A nanobody against a Streptomyces polyketide cyclase family protein

The target is a Streptomyces protein of the polyketide cyclase / dehydrase and lipid transport family, possibly a single domain of it.

Target sequence: MANHAISQHIAALAGIPKQSTAAPVLPLPAVKPGHRLVPATVGLPGSVQTIWIECADWCVTDHTQSVGFVEDINHEGEHRKMSLSPSHGDRVPVEVYLSQWPSSAEDKGQPTLAVDLDYEVATYGRTAALALADQLVAFAADVRRLAQTLPDDAPARSQADEALRRVQGGAA

Starting nanobody: DVQLVESGGGLVQPGGSLRLSCAASESKLRKYVMAWYRQGPGEQRELVAVITRLGKTIYADSVKGRFTISRDNAKNMVYLLMSNLRPEDTAVYYCNRYYEEPWGQGTQVTVSS

Computed backbone of the complex, before any changes:
Amino acid sequence: MANHAISQHIAALAGIPKQSTAAPVLPLPAVKPGHRLVPATVGLPGSVQTIWIECADWCVTDHTQSVGFVEDINHEGEHRKMSLSPSHGDRVPVEVYLSQWPSSAEDKGQPTLAVDLDYEVATYGRTAALALADQLVAFAADVRRLAQTLPDDAPARSQADEALRRVQGGAA
Amino acid sequence: DVQLVESGGGLVQPGGSLRLSCAASESKLRKYVMAWYRQGPGEQRELVAVITRLGKTIYADSVKGRFTISRDNAKNMVYLLMSNLRPEDTAVYYCNRYYEEPWGQGTQVTVSS
Repeated sequence: MANHAISQHIAALAGIPKQSTAAPVLPLPAVKPGHRLVPATVGLPGSVQTIWIECADWCVTDHTQSVGFVEDINHEGEHRKMSLSPSHGDRVPVEVYLSQWPSSAEDKGQPTLAVDLDYEVATYGRTAALALADQLVAFAADVRRLAQTLPDDAPARSQADEALRRVQGGAA
Repeated sequence: DVQLVESGGGLVQPGGSLRLSCAASESKLRKYVMAWYRQGPGEQRELVAVITRLGKTIYADSVKGRFTISRDNAKNMVYLLMSNLRPEDTAVYYCNRYYEEPWGQGTQVTVSS
């Protein structure tokens, strides 16, 4: 027996009109500047539909790659990446990108800057993102100051061992 | 290829509680709508609970008020807390991305006196 309760709830959420994958036949004057219509895959109990959504030009998400709900649609820009590469331990990826969740009450559905530390993602509105940038510049100066207090890196062990033996023997 | 591993099932008396866990390797579950399904003896697999990417939860009427789906994106985990269990909740429980395949092995929940 199908699960009627979840099916009914999903159907109530699925006021999504059916759409062909073909290009729209009517003019679309309501598409915002810097946006385009793209297909997206959305789910209903027992079915999957393709609808057309408004997608910002900076978005690189393929909205057809996974099944979701209309309110779960999100947009992501190109990820800017660096990896923190410690002398010991694993590399830690750090990524930033534009992110938008149009149906989220958080940030009123506006674009934000996402800072992605692998399994944790934090989002920043414009003012907070610019403050973060300022903080990162100041922090980088601190890191440089601290790094400059460190001793020189040790030479390769075989060369370092030989050099030490020569100094101990030669200094005599 | 997402591999999902369900755990936490077992034998419990009516009225008891269990928490099922869903873990993934190589995939960030925060990207997906996640769901728990179950299949009882001789029955078709049915949807039990859904958690959206934004954290909204949806439940089958038969479990509403007794089961709670949750996610911990930092730990890359999805959970199903089952309370006030009944014999009709006896099933193999599966975690998956909403309407995706393939299915894992599931975890057996048996409610019996």

The site on the target combines nonpolar residues (Leu44, Pro45, Val67, Phe69, Trp101, Val121) with acidic ones (Glu71, Asp72, Asp116, Asp118). Numbering runs sequentially along each chain rather than following an antibody scheme. All structures and binding changes here come from a computational model, and none is measured.

What happens when the nanobody's Arg53, in CDR2, is mutated to Leu? The modelled interaction gets stronger, and this variant becomes the running best. Leucine gives up arginine's hydrogen bonds to the target's Asn74 and the Asp72 backbone, but keeps its own backbone bond to Asp72 and still lies against Asp72 and Trp101. A nonpolar side chain may suit the tryptophan better than a charged one.

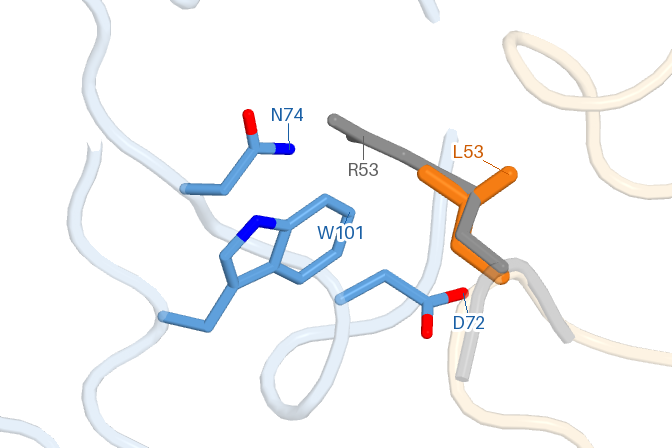
Arg53 to Leu near the target's Asp72, Asn74 and Trp101, with the old side chain gray, the new one orange and target residues blue. Each close-up shows one of several predicted models, with close polar atoms joined by dashes; the discussion ignores those that don't recur across predictions.

How does the nanobody fare with Arg30 to Asn, Thr52 to Asn, Leu53 to Tyr and Tyr99 to Gly together? It ranks far worse and is dropped. The model cannot place it reliably, so its contacts are unknown. Asparagine lacks the charge that paired Arg30 with the target's Asp116, but no single mutation can be blamed.

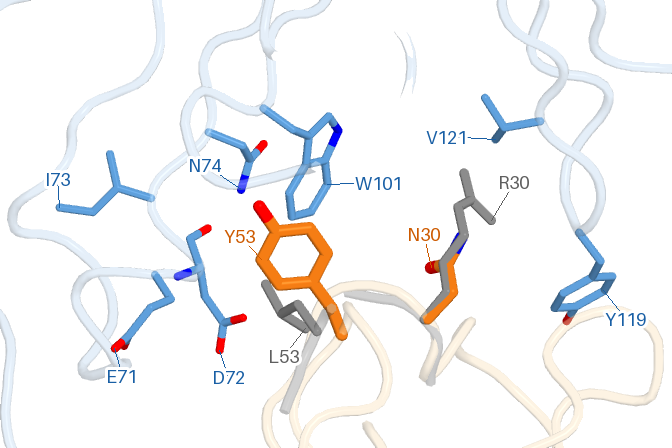
Leu53 to Tyr and Arg30 to Asn, overlaid on the earlier pose near the target's Asp72, Trp101 and Val121.

What does Thr52 to Gly do in CDR2? It outperforms the running best in silico and is kept. Threonine rested on the target's Phe69, which glycine only grazes. The binder's Val33 also leaves Phe69, but Lys56 now meets that ring and forms a salt bridge with Glu71, while Ile58 reaches Leu44. Removing the side chain may let the loop settle differently.

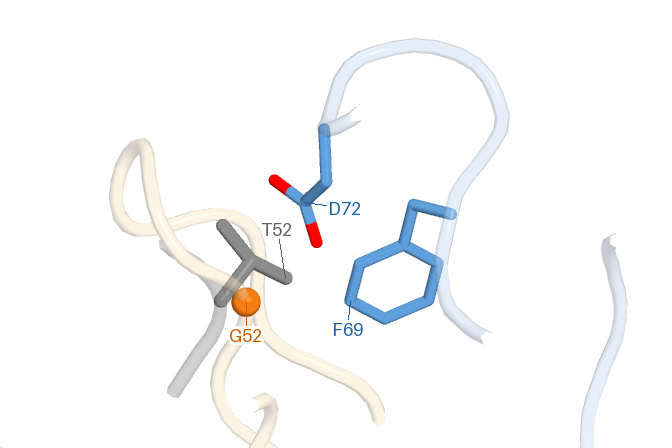
Thr52 to Gly beside the target's Phe69 and Asp72.

What about combining Met34 to Ile, Leu53 to Met, Leu54 to Lys and Ile58 to Asn? The ranking is essentially unchanged, and the running best stays. Position 34 has no lasting target contact either way, and Met53 reproduces leucine's contacts. Lys54 retains only the target's Trp101, and Asn58 loses Leu44, while the binder's Val33 gains Gly68 and Asp72. Gains and losses may cancel.

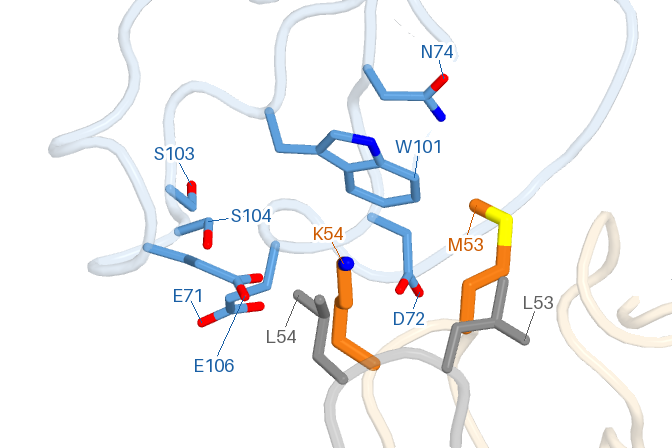
Leu54 to Lys and Leu53 to Met near the target's Glu71, Asp72 and Trp101.

How do Leu54 to Thr, Ile58 to Tyr, Tyr98 to Ile and Tyr99 to Gly perform together? This variant ranks better, and all four mutations carry forward. Thr54 trades the target's Ser103 and Ser104 for Glu71 while keeping Trp101, and Tyr58 covers Leu44 and Phe69 as isoleucine did. In CDR3, Ile98 adds Val67 to its contacts with Leu44 and Pro45, while Gly99 gives up Val48 and Val67. Nonpolar packing may improve, though the credit cannot be divided.

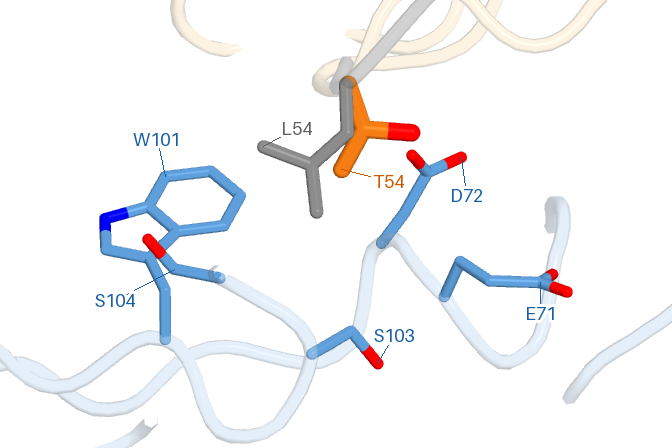
Leu54 to Thr near the target's Glu71, Asp72 and Trp101.

What follows from Thr54 to Asn? The modelled interaction gets weaker, so threonine stays. Asparagine gains a hydrogen bond to the target's Glu71 backbone but no longer nestles against Glu71 and Trp101. That packing seems worth more than the added bond.

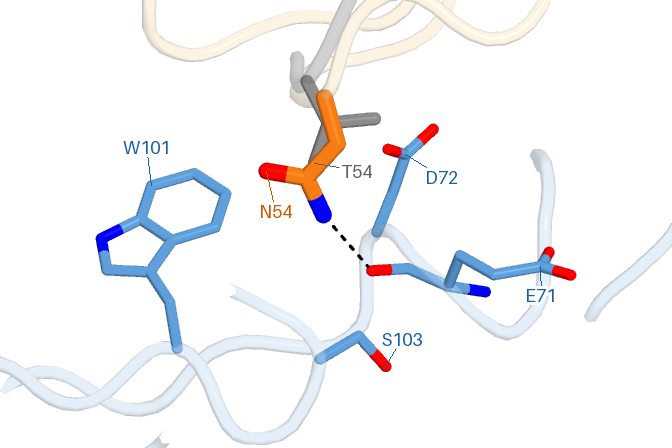
Thr54 to Asn near the target's Glu71, Asp72 and Trp101.

What is the effect of Arg30 to Leu in CDR1? The variant underperforms by a wide margin in silico and is discarded. Arginine formed a salt bridge with the target's Asp116, hydrogen-bonded to the Asp118 backbone and leaned on Val121. Leucine merely brushes Tyr119 and Val121, suggesting that this acidic patch calls for a long, positively charged side chain.

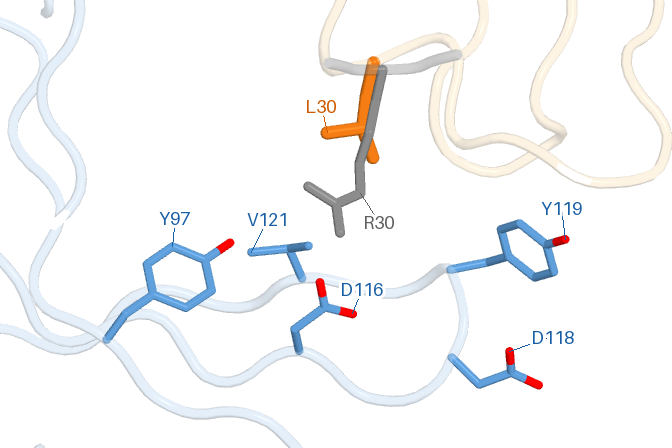
Arg30 to Leu near the target's Asp116, Asp118 and Val121.

How does Leu53 to Phe compare? It ranks far worse, and leucine stays. Phenylalanine makes the same contacts with the target's Asp72 and Trp101, so these do not explain the drop. The neighboring Thr54 loses Trp101, hinting that the larger ring crowds the loop, although Thr54 and the binder's Lys31 both gain polar contacts.

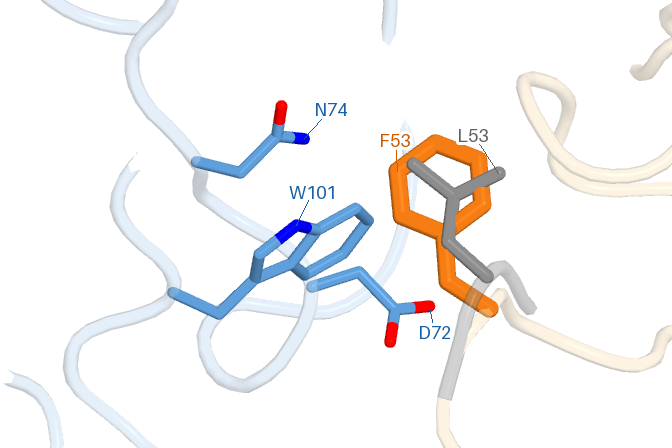
Leu53 to Phe near the target's Asp72, Asn74 and Trp101.

What if Arg30 to Ser, Thr54 to Phe, Lys56 to Tyr and Tyr58 to Ser come together? The modelled interaction gets much weaker, and none is kept. Ser30 has no stable target contact, Tyr56 cannot form the salt bridge with the target's Glu71, and Ser58 loses Leu44. The binder's Lys28 also lets go of Asp116 and Asp118. Phe54 adds Ser103 and Ser104, but the lost charge pairs plausibly matter more.

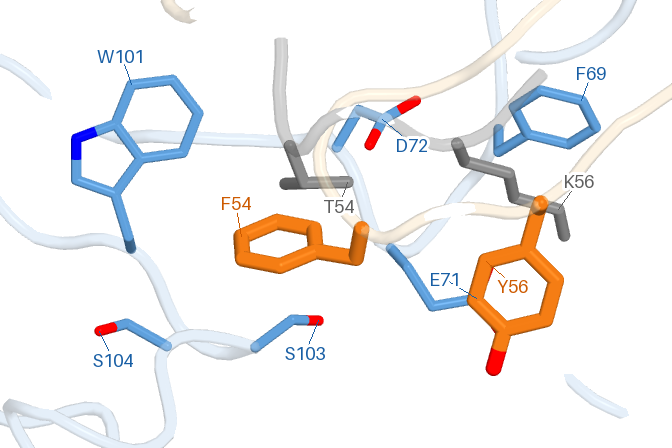
Thr54 to Phe and Lys56 to Tyr near the target's Phe69, Glu71 and Trp101.

Does Thr57 to Asn in CDR2 make a difference? It ranks worse and is set aside. Both residues only skim the target's Phe69, so direct contacts explain little. The binder's Lys56 stops packing against Glu71 and Thr54 gains a hydrogen bond to Asp72, suggesting an indirect effect on the loop.

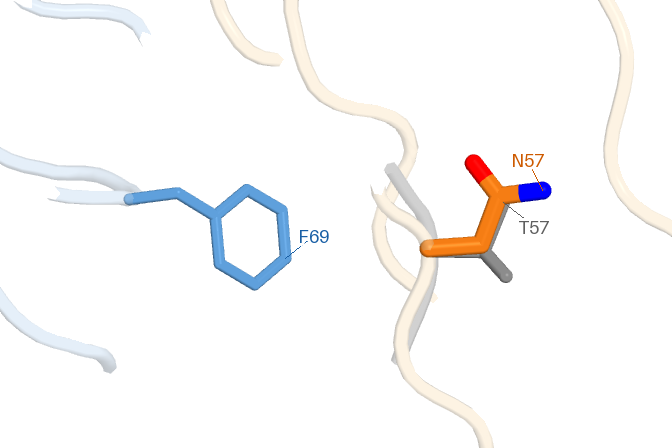
Thr57 to Asn beside the target's Phe69.

Where do Gly52 to Arg, Leu53 to Pro, Tyr58 to Ala and Ile98 to Val leave the design? It falls far below the running best in silico and is dropped. No trustworthy binding arrangement emerges, so explanations are tentative. Arginine adds bulk, proline constrains the backbone, and alanine and valine offer less surface for the target's Leu44.

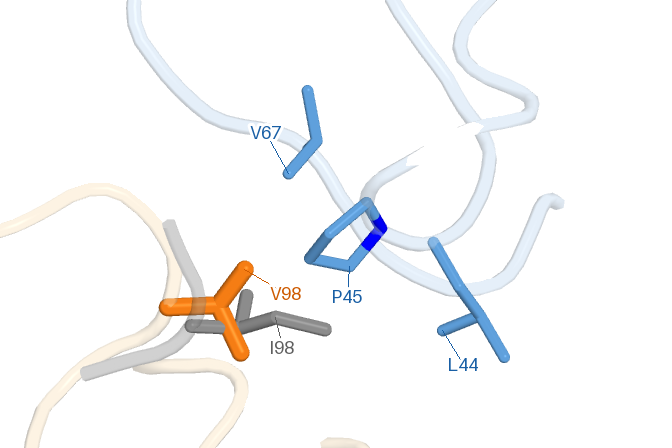
Ile98 to Val, overlaid on the earlier pose near the target's Leu44, Pro45 and Val67.

What comes of Leu53 to Ala? The modelled interaction weakens, so the mutation is not kept. Alanine retains the backbone bond to the target's Asp72 and touches Trp101, but no longer packs against Asp72. The binder's Arg30 also loses its salt bridge to Asp116, though Lys31 gains one to Glu76. Alanine is probably too small here.

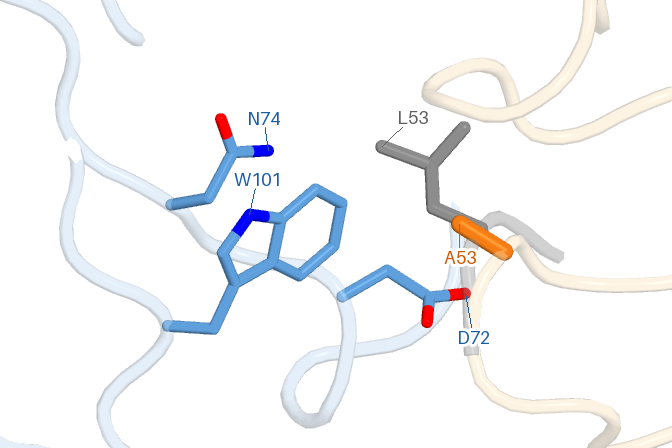
Leu53 to Ala near the target's Asp72, Asn74 and Trp101.

And Ser27 to Asp in CDR1? It ranks about the same, so serine stays. Neither residue holds a lasting contact with the target, which probably explains why the added charge matters little.

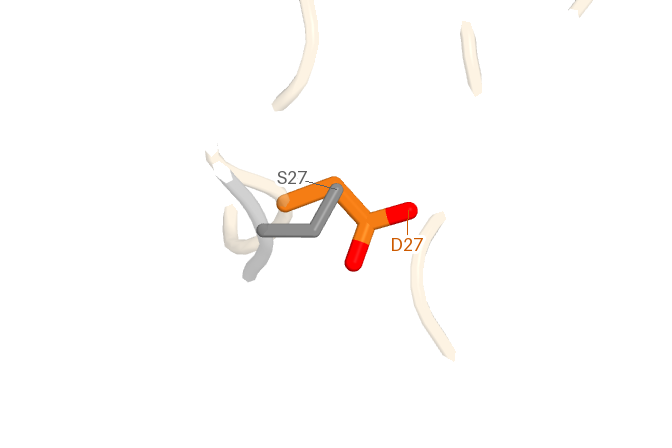
Ser27 to Asp, with no target residue close enough to draw.

How does Leu53 to Gln fare? It underperforms in silico and is not adopted. Glutamine keeps leucine's contacts with the target's Asp72 and Trp101, so lost contacts are not the explanation. Its polar amide may be a poorer neighbor for the tryptophan.

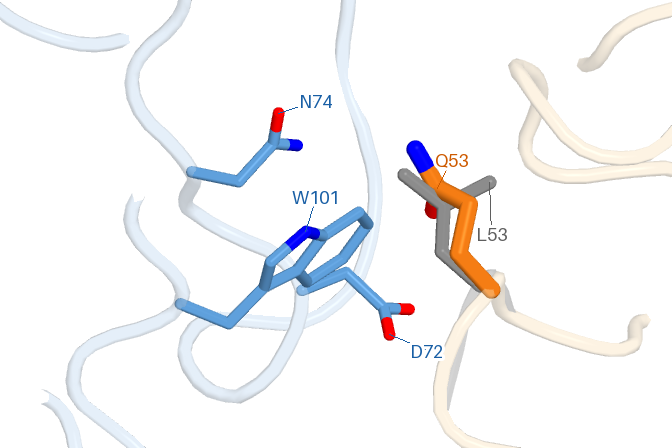
Leu53 to Gln near the target's Asp72, Asn74 and Trp101.

What happens with Ile98 to Tyr in CDR3? The variant ranks worse, leaving isoleucine in place. Tyrosine still meets the target's Pro45 and Val67, but exchanges packing on Leu44 for a hydrogen bond to its backbone. The binder's Val50 loses Leu44 too, and new contacts from Leu47 and Tyr58 to Pro45 apparently do not compensate.

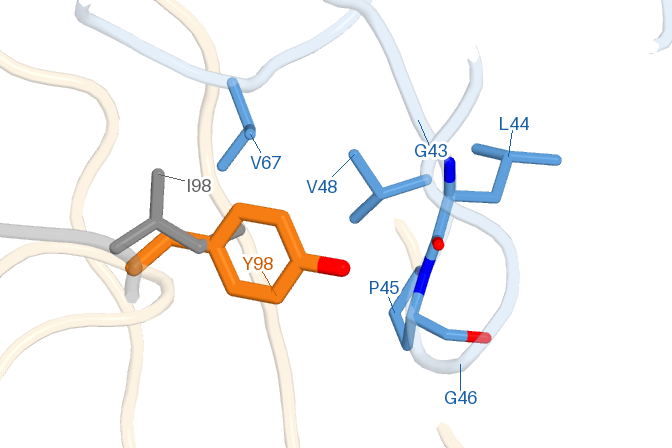
Ile98 to Tyr near the target's Leu44, Pro45 and Val67.

The best design overall carries Thr52 to Gly, Arg53 to Leu, Leu54 to Thr, Ile58 to Tyr, Tyr98 to Ile and Tyr99 to Gly. It ranks far better than the start, and its predicted interface is moderately confident.

Final nanobody: DVQLVESGGGLVQPGGSLRLSCAASESKLRKYVMAWYRQGPGEQRELVAVIGLTGKTYYADSVKGRFTISRDNAKNMVYLLMSNLRPEDTAVYYCNRIGEEPWGQGTQVTVSS

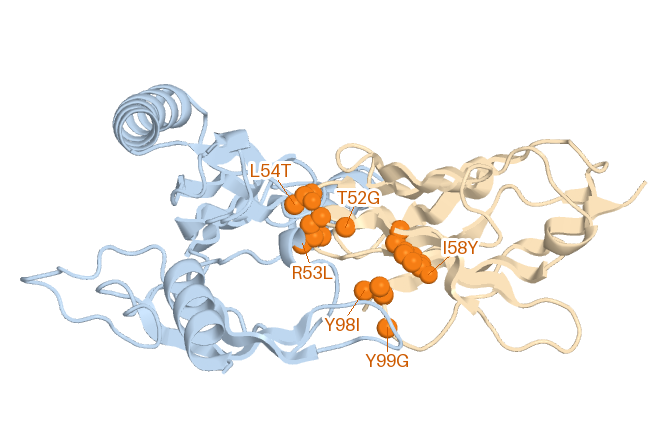
The final complex, with the target pale blue, the binder pale orange and side chains that differ from the start as orange spheres.

The predictions favor a binder that pairs positive charges with the target's acids and fits nonpolar side chains against its hydrophobic surfaces. Arg30 has the clearest support among the charges, joining Lys28 at the target's Asp116, while Lys56 pairs with Glu71. Against the target's Asp72 and Trp101, they favor a medium-sized aliphatic residue at binder position 53, ideally leucine, flanked by Gly52 and Thr54. Ile98, Tyr58 and Val50 cover the target's Leu44, with Ile98 also reaching Pro45 and Val67 and the other two Phe69. The changes to avoid, by these predictions, are removing Arg30, making position 53 aromatic, tiny or polar, putting asparagine at 57, and trading packing for a hydrogen bond at 54 or 98.